# Editing a minibinder against the RlmD TRAM domain

The target is the TRAM domain of 23S rRNA (uracil(1939)-C(5))-methyltransferase RlmD from Burkholderia thailandensis.

Target sequence: ASHAGAATDRAPVLDIDSLDMEARGVGRAVDENGEPGKVIFVEGALPGERVTYSSFRRKPTYEQAQVVD

Starting binder: MSKRQLNELKLLLNMAEAVKNGDKKAFKKYWKEMAELNHYSKDAKEYFKNGDSYKKFKKRIAKFGGRNGKKYIKRLKKIIKEAQ

The two are predicted to dock like this:
């Protein structure tokens, strides 16, 4: 579908680098050019993990998300 | 795993155990150490100082780690052991 419906079928993957002060995992998405993109705060992720995530709040400079399986 | 990541995990474990023990004072101590390790901005520190970071953290580890965060603590101990 033209409305990026594929995003619901293929949850994005993120490598978690660190934690924030609320113990959310912190990673940086890679854009379509391979460049570092937004910072993503992922609830339920730990440093050193590779997780799939679903964003529930998107801002110009960051996103908030949670781990999905 | 980097030394920084390992130090973060150790502080996180201490915070989770403090929550398990109901020790808000210990939690706040380790939380401040975590903030120093990560060089969080003054605005971020002030935001979390006025929030209920203890309750938020307790809720988060229960969500992902079960009763009293037991499963979450187990995961942390395993990761730390394997990285050392």
């Amino acid at each position: 579908a033209s409305h990026a419906g594929a995003a619901t079928d293929r949850a994005p993957v993120l490598d978690i680098d660190s934690l924030d002060m609320e113990a959310r995992g912190v990673g940086r998405a890679v854009d379509e050019n391979g460049e570092p993109g937004k910072v993503i705060f992922v609830e339920g992720a730990l440093p050193g993990e590779r997780v799939t995530y679903s964003s529930f709040r998107r801002k110009p400079t960051y996103e908030q998300a949670q781990v999905v399986d | 795993m980097s030394k920084r990541q390992l130090n973060e995990l150790k502080l996180l474990l201490n915070m989770a155990e403090a929550v398990k023990n109901g020790d808000k004072k210990a939690f706040k101590k380790y939380w401040k150490e975590m903030a120093e390790l990560n060089h969080y901005s003054k605005d971020a520190k002030e935001y979390f100082k006025n929030g209920d970071s203890y309750k938020k953290f307790k809720k988060r580890i229960a969500k992902f780690g079960g009763r009293n965060g037991k499963k979450y603590i187990k995961r942390l101990k395993k990761i730390i052991k394997e990285a050392q």

Every structure and binding outcome here is a computer prediction, drawn from a model's view of the interface rather than from measurement.

## Round 1

Do Glu8 to Leu and Lys45 to Leu leave the binder's affinity intact?

Result: Yes, predicted affinity is about the same. Helices 1 and 3 each trade a charge for a hydrophobic side chain, but neither version docks convincingly. The starting design remains the incumbent, the best so far and the basis for new edits.

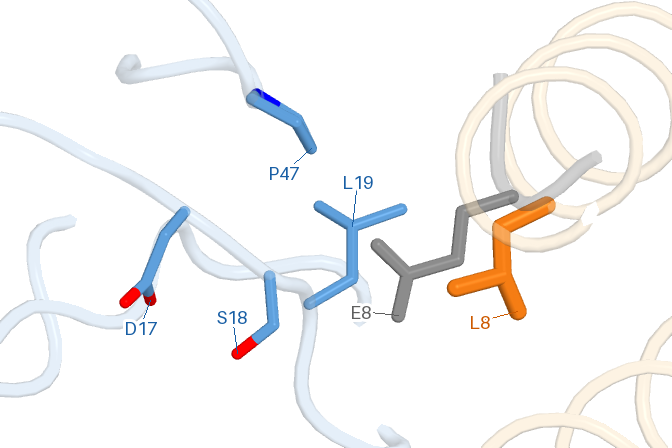
Binder Glu8 to Leu near target Asp17, Ser18, Leu19 and Pro47, with the old side chain gray, the new orange and target residues blue. The close-ups each come from a single predicted structure, whose polar contacts are dashed; only those that persist from model to model count as bonds in the text.

## Round 2

Are Trp31 to Arg, Phe48 to Tyr and Phe57 to Arg worth making in the binder?

Result: Probably not; binding is predicted to fall. Replacing aromatic rings with charges in helices 2 and 4 may cost hydrophobic packing, though there are no reliable contacts to confirm this.

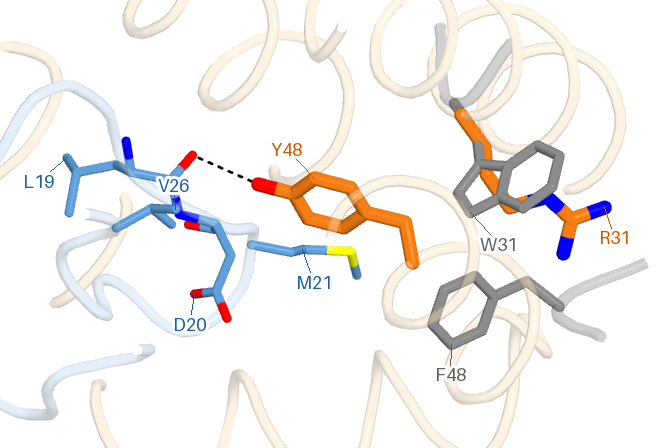
Binder Phe48 to Tyr and Trp31 to Arg, with target Leu19, Asp20, Met21 and Val26.

## Round 3

Binder edits Lys63 to Arg and Arg75 to Lys would impair target recognition. True?

Result: Not true; predicted recognition stays steady. These swaps in helices 4 and 5 conserve positive charge, and the binder's placement remains uncertain.

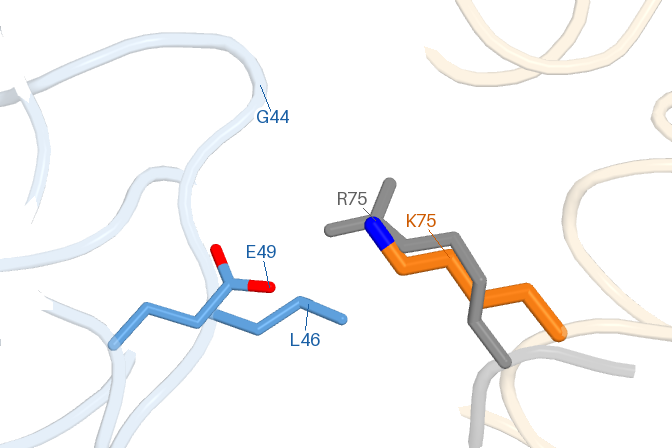
Binder Arg75 to Lys, with target Gly44, Leu46 and Glu49.

## Round 4

Is binding preserved when the binder carries Gln5 to Lys and Arg60 to Gln?

Result: Yes, essentially preserved in the prediction. Helix 1 gains a positive charge and helix 4 loses one, without a clear binding mode emerging.

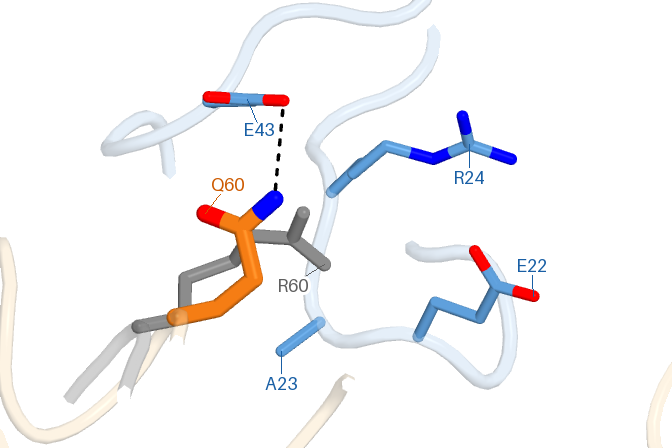
Binder Arg60 to Gln, with target Glu22, Ala23, Arg24 and Glu43.

## Round 5

Does the binder's affinity survive Tyr40 to Met and Tyr47 to Asn?

Result: Yes, computed affinity is intact. A loop ring becomes a flexible hydrophobic chain and a helix 3 ring becomes a small amide, but docking stays unresolved.

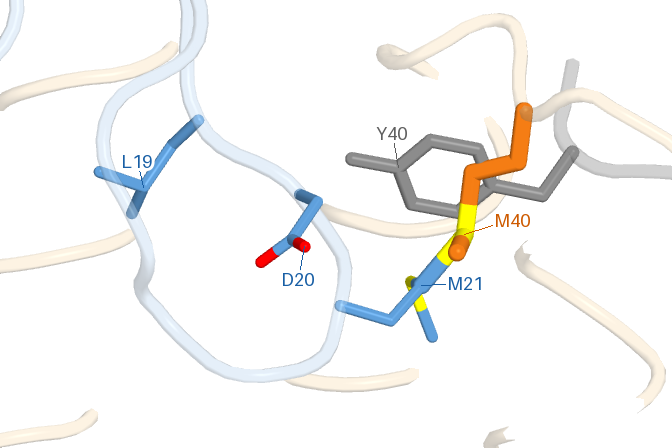
Binder Tyr40 to Met, with target Leu19, Asp20 and Met21.

## Round 6

Consider Trp31 to Phe, Arg60 to Lys and Phe64 to Arg for the binder. Worth it?

Result: Not for binding; little change is expected. Position 31 stays aromatic, 60 stays positive and 64 gains a charge, with no dependable contacts to interpret.

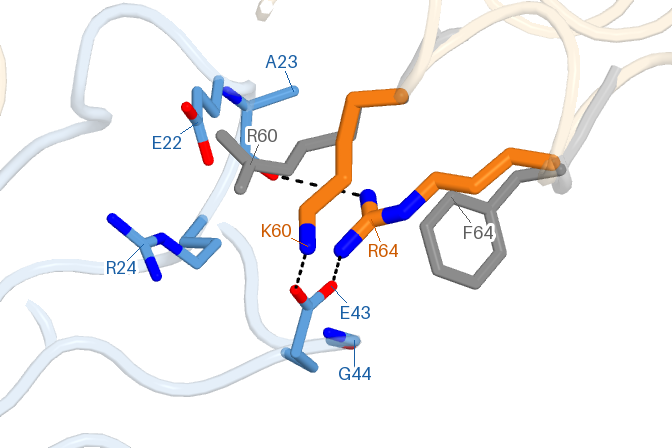
Binder Arg60 to Lys and Phe64 to Arg, with target Glu22, Arg24, Glu43 and Gly44.

## Round 7

Binder edits Tyr40 to Glu, Lys45 to Thr and Arg75 to Leu would impair recognition. True?

Result: True, recognition is predicted to suffer. All three make the binder less positive, which might suit this acidic target site poorly, but without a settled complex that is conjecture.

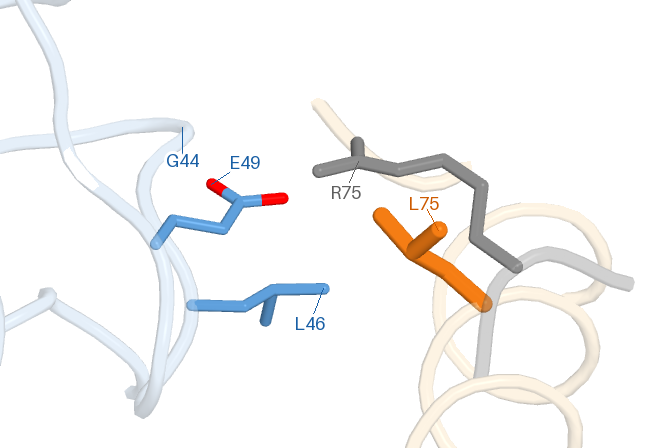
Binder Arg75 to Leu, with target Gly44, Leu46 and Glu49.

## Round 8

Is binding preserved with binder edits Tyr40 to Ile and Lys56 to Asp?

Result: Yes, modelled binding is essentially preserved. The loop gains a branched side chain, helix 4 has a charge reversed, and placement stays unclear. Lost positive charge alone therefore seems insufficient to explain round 7.

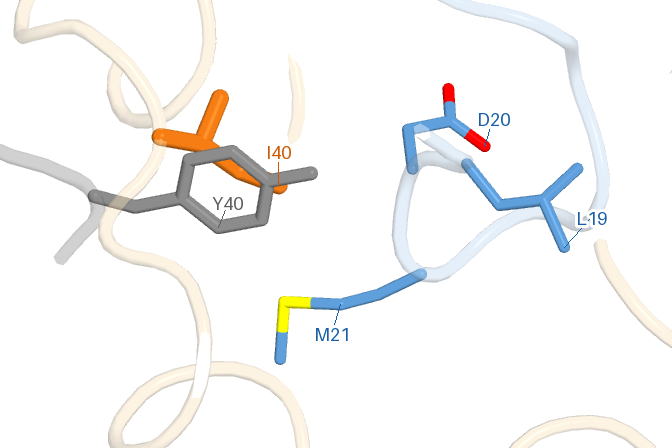
Binder Tyr40 to Ile, with target Leu19, Asp20 and Met21.

## Round 9

Do Trp31 to Tyr and Phe48 to Tyr leave the binder's affinity intact?

Result: Yes, predicted affinity holds. Both positions remain aromatic and gain a hydroxyl, which does not settle the binder onto the target.

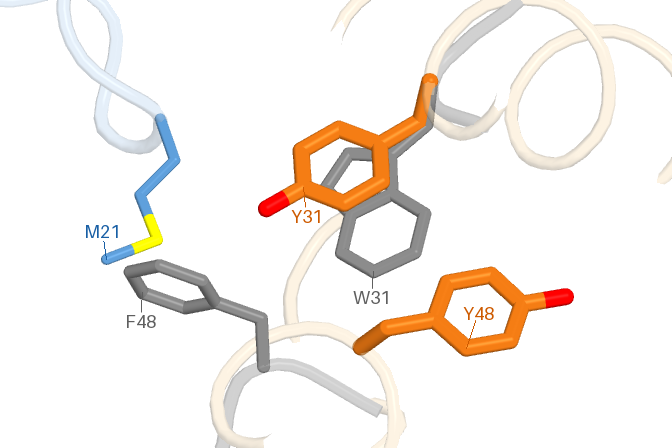
Binder Phe48 to Tyr and Trp31 to Tyr, with target Met21.

## Round 10

Would Lys63 to His, Phe64 to Asn and Tyr72 to Met benefit the binder?

Result: Not for binding; no real change is expected. Helices 4 and 5 each lose a large ring, and docking remains uncertain. The starting design is still the incumbent.

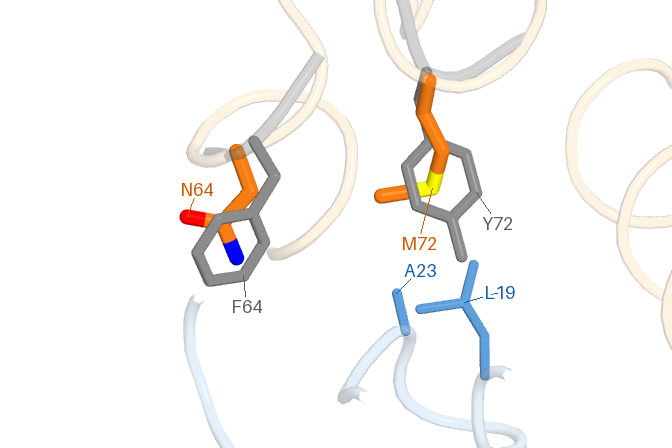
Binder Tyr72 to Met and Phe64 to Asn, with target Leu19 and Ala23.

## Round 11

Binder edits Tyr47 to Leu, Ser53 to Lys and Tyr54 to Phe would impair recognition. True?

Result: Not true; predicted recognition improves greatly, and this design becomes the incumbent.

The binder now docks convincingly. Its Leu47, in helix 3, rests against target Arg24, Phe41, Tyr62 and Gln64, where two rings offer a plausible surface for leucine. Binder Lys53 and Phe54, in helix 4, make no consistent target contact but could influence how the helices sit together. No single edit can take the credit.

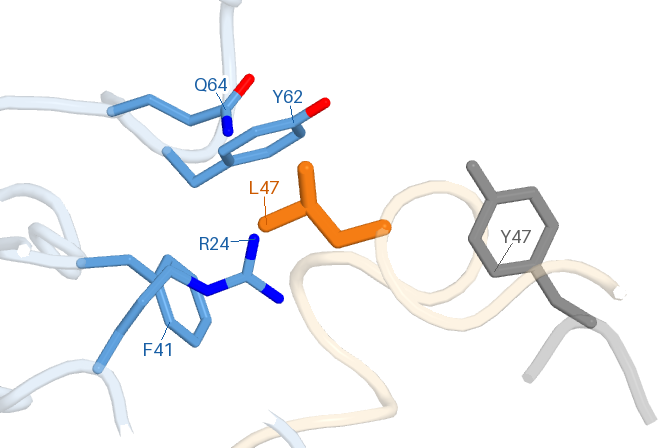
Binder Tyr47 to Leu, with target Arg24, Phe41, Tyr62 and Gln64.

## Round 12

Is binding preserved when the binder takes Trp31 to Tyr and His39 to Lys?

Result: Preserved and improved, the model predicts, so both edits join the incumbent.

In helix 2, Tyr31 keeps tryptophan's hydrogen bond to the backbone of target Met21 but gives up its packing there. Loop position 39 has no lasting target contact before or after. The binder shifts: its Tyr40 gains hydrogen bonds to the backbone of target Leu19 and Asp20, while its Ala35 leaves target Met21. The smaller ring may permit this adjustment, although Tyr31 brings no gain in round 9's different setting.

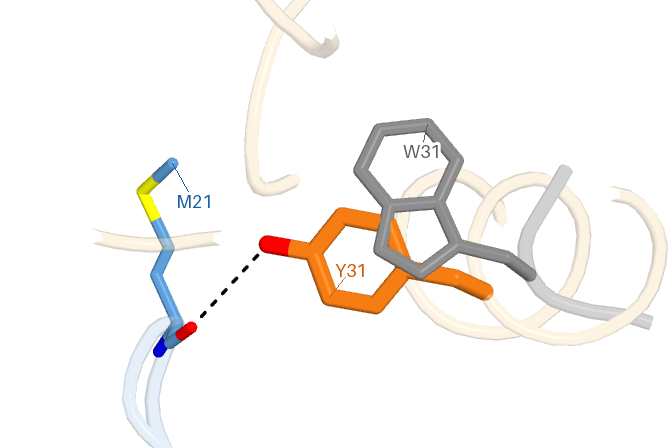
Binder Trp31 to Tyr, with target Met21.

## Round 13

Do Leu12 to Ile and Lys53 to Ser leave the binder's affinity intact?

Result: Yes, computed affinity is about level, and the incumbent stays.

In helix 1, Ile12 keeps leucine's contacts with target Leu19 and Pro47 and adds Leu46. Binder Lys53 by now touches target Met21 and forms a salt bridge with Glu22, whereas the short, neutral serine retains only Met21. Binder Tyr31 also loses its hydrogen bond. Extra packing may offset the lost polar contacts.

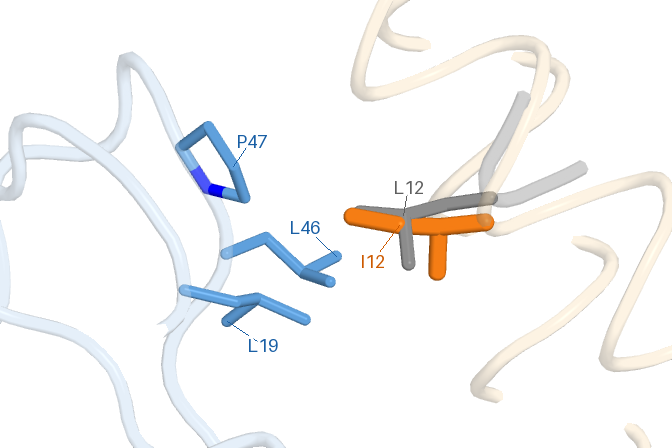
Binder Leu12 to Ile, with target Leu19, Leu46 and Pro47.

## Round 14

Are Glu36 to Lys, Lys63 to Arg and Phe64 to Leu worthwhile for the binder?

Result: Probably not; binding is predicted to fall, so the edits are dropped.

Position 36 has no consistent target contact either way. Arg63 gains a salt bridge with target Glu43, but Leu64 only grazes target Gly44, where phenylalanine lies snugly. The binder shifts and its Tyr31 loses the hydrogen bond to target Met21. A flat ring may cover glycine's exposed backbone better, though the edits cannot be separated.

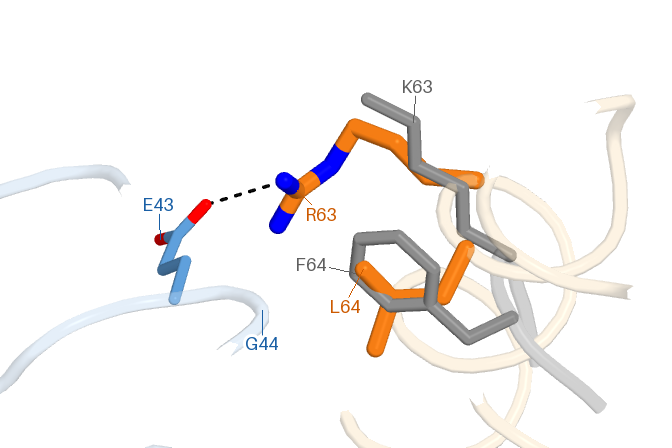
Binder Phe64 to Leu and Lys63 to Arg, with target Glu43 and Gly44.

## Round 15

Binder edits Glu8 to Gln and Arg60 to Phe would impair recognition. True?

Result: Not true; recognition is predicted to improve, and the incumbent takes both.

Gln8 keeps the hydrogen bond to target Leu19's backbone and the contact with Ser18, while its other packing moves from Pro47 to Leu19. Arg60 has salt bridges to target Glu22 and Glu43 and a hydrogen bond to Glu22's backbone, but lies near the target's positive Arg24. Phe60 touches only target Ala23. Relief from repulsion, or the lower cost of burying neutral groups, may outweigh the lost bonds. Binder Leu9 and Tyr31 also gain packing, on target Leu46 and Met21 respectively.

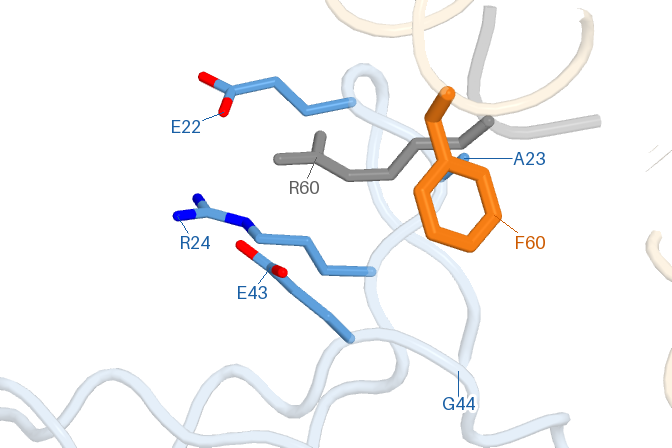
Binder Arg60 to Phe, with target Glu22, Ala23, Arg24 and Glu43.

## Round 16

Is binding preserved with binder edits Lys56 to Arg and Phe60 to Arg?

Result: No, predicted binding is slightly reduced, and the incumbent stands.

Arg56 adds a salt bridge to lysine's contact with target Glu22. Arg60 recovers its former bonds, along with its closeness to target Arg24. Elsewhere, some packing on target Leu46 and Met21 is lost. This fits the inference that salt bridges here do not repay their costs.

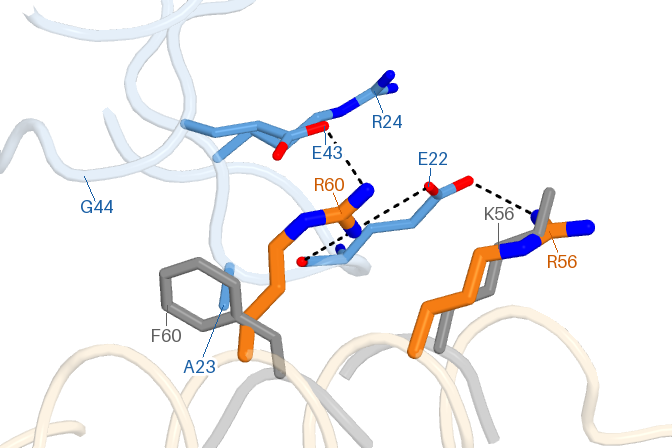
Binder Phe60 to Arg and Lys56 to Arg, with target Glu22, Ala23, Arg24 and Glu43.

## Round 17

Do Phe48 to Tyr and Phe64 to Leu leave the binder's affinity intact?

Result: No, predicted affinity drops sharply, and neither edit is kept.

The binder no longer docks reliably. Neither phenylalanine consistently touches the target in the incumbent, so contacts do not explain the loss. Disturbed packing within the binder is one possibility.

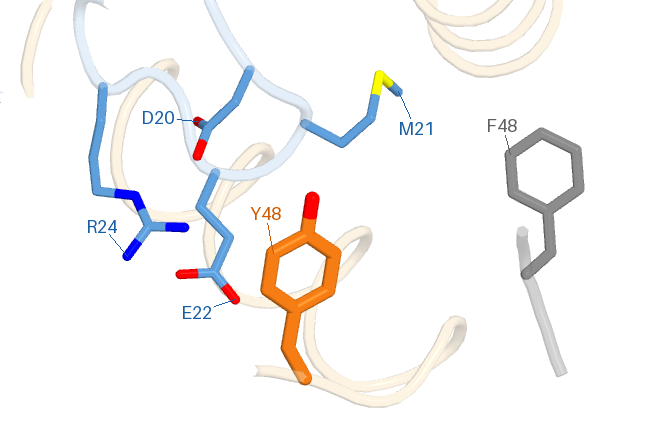
Binder Phe48 to Tyr, with target Asp20, Met21, Glu22 and Arg24.

## What this target wants

The best design combines the edits of rounds 11, 12 and 15, and is predicted to bind far better than the start.

Final binder: MSKRQLNQLKLLLNMAEAVKNGDKKAFKKYYKEMAELNKYSKDAKELFKNGDKFKKFKKFIAKFGGRNGKKYIKRLKKIIKEAQ

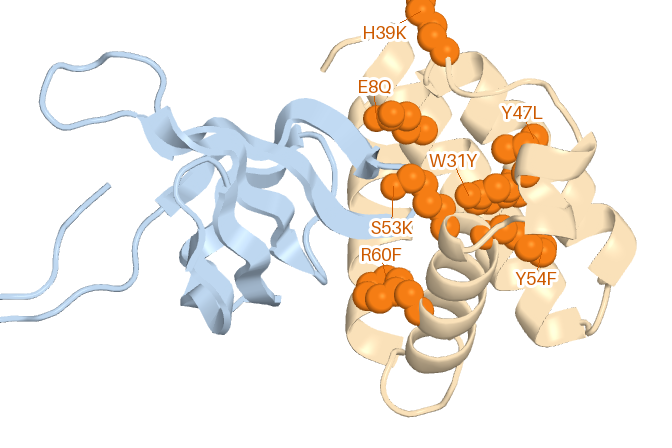
The final complex, with the target pale blue, the binder pale orange and side chains that differ from the start as orange spheres.

The predictions favor hydrophobic cover for two target patches. Around target Leu19, Met21 and Ala23, the binder supplies aliphatic Leu12, Met34 and Ala35 and aromatic Tyr31, Tyr40, Phe57 and Phe60. Around target Leu46, it supplies Leu9, Tyr72, Leu76 and Ile79.

They also favor polar side chains that hydrogen-bond to the target's backbone: binder Gln5 to target Asp17, Gln8 and Asn38 to Leu19, Tyr31 to Met21, and Arg75 to Gly44. The binder's positive Lys53 and Arg75 pair with target Glu22 and Glu49 respectively.

They lean against arginine at binder position 60, beside target Arg24, and strongly against combining binder Tyr48 with Leu64. Binder Leu47, Phe48, Phe54 and Phe64 all lie outside the final interface, yet the predictions favor designs that keep them, although each is tested only alongside other edits.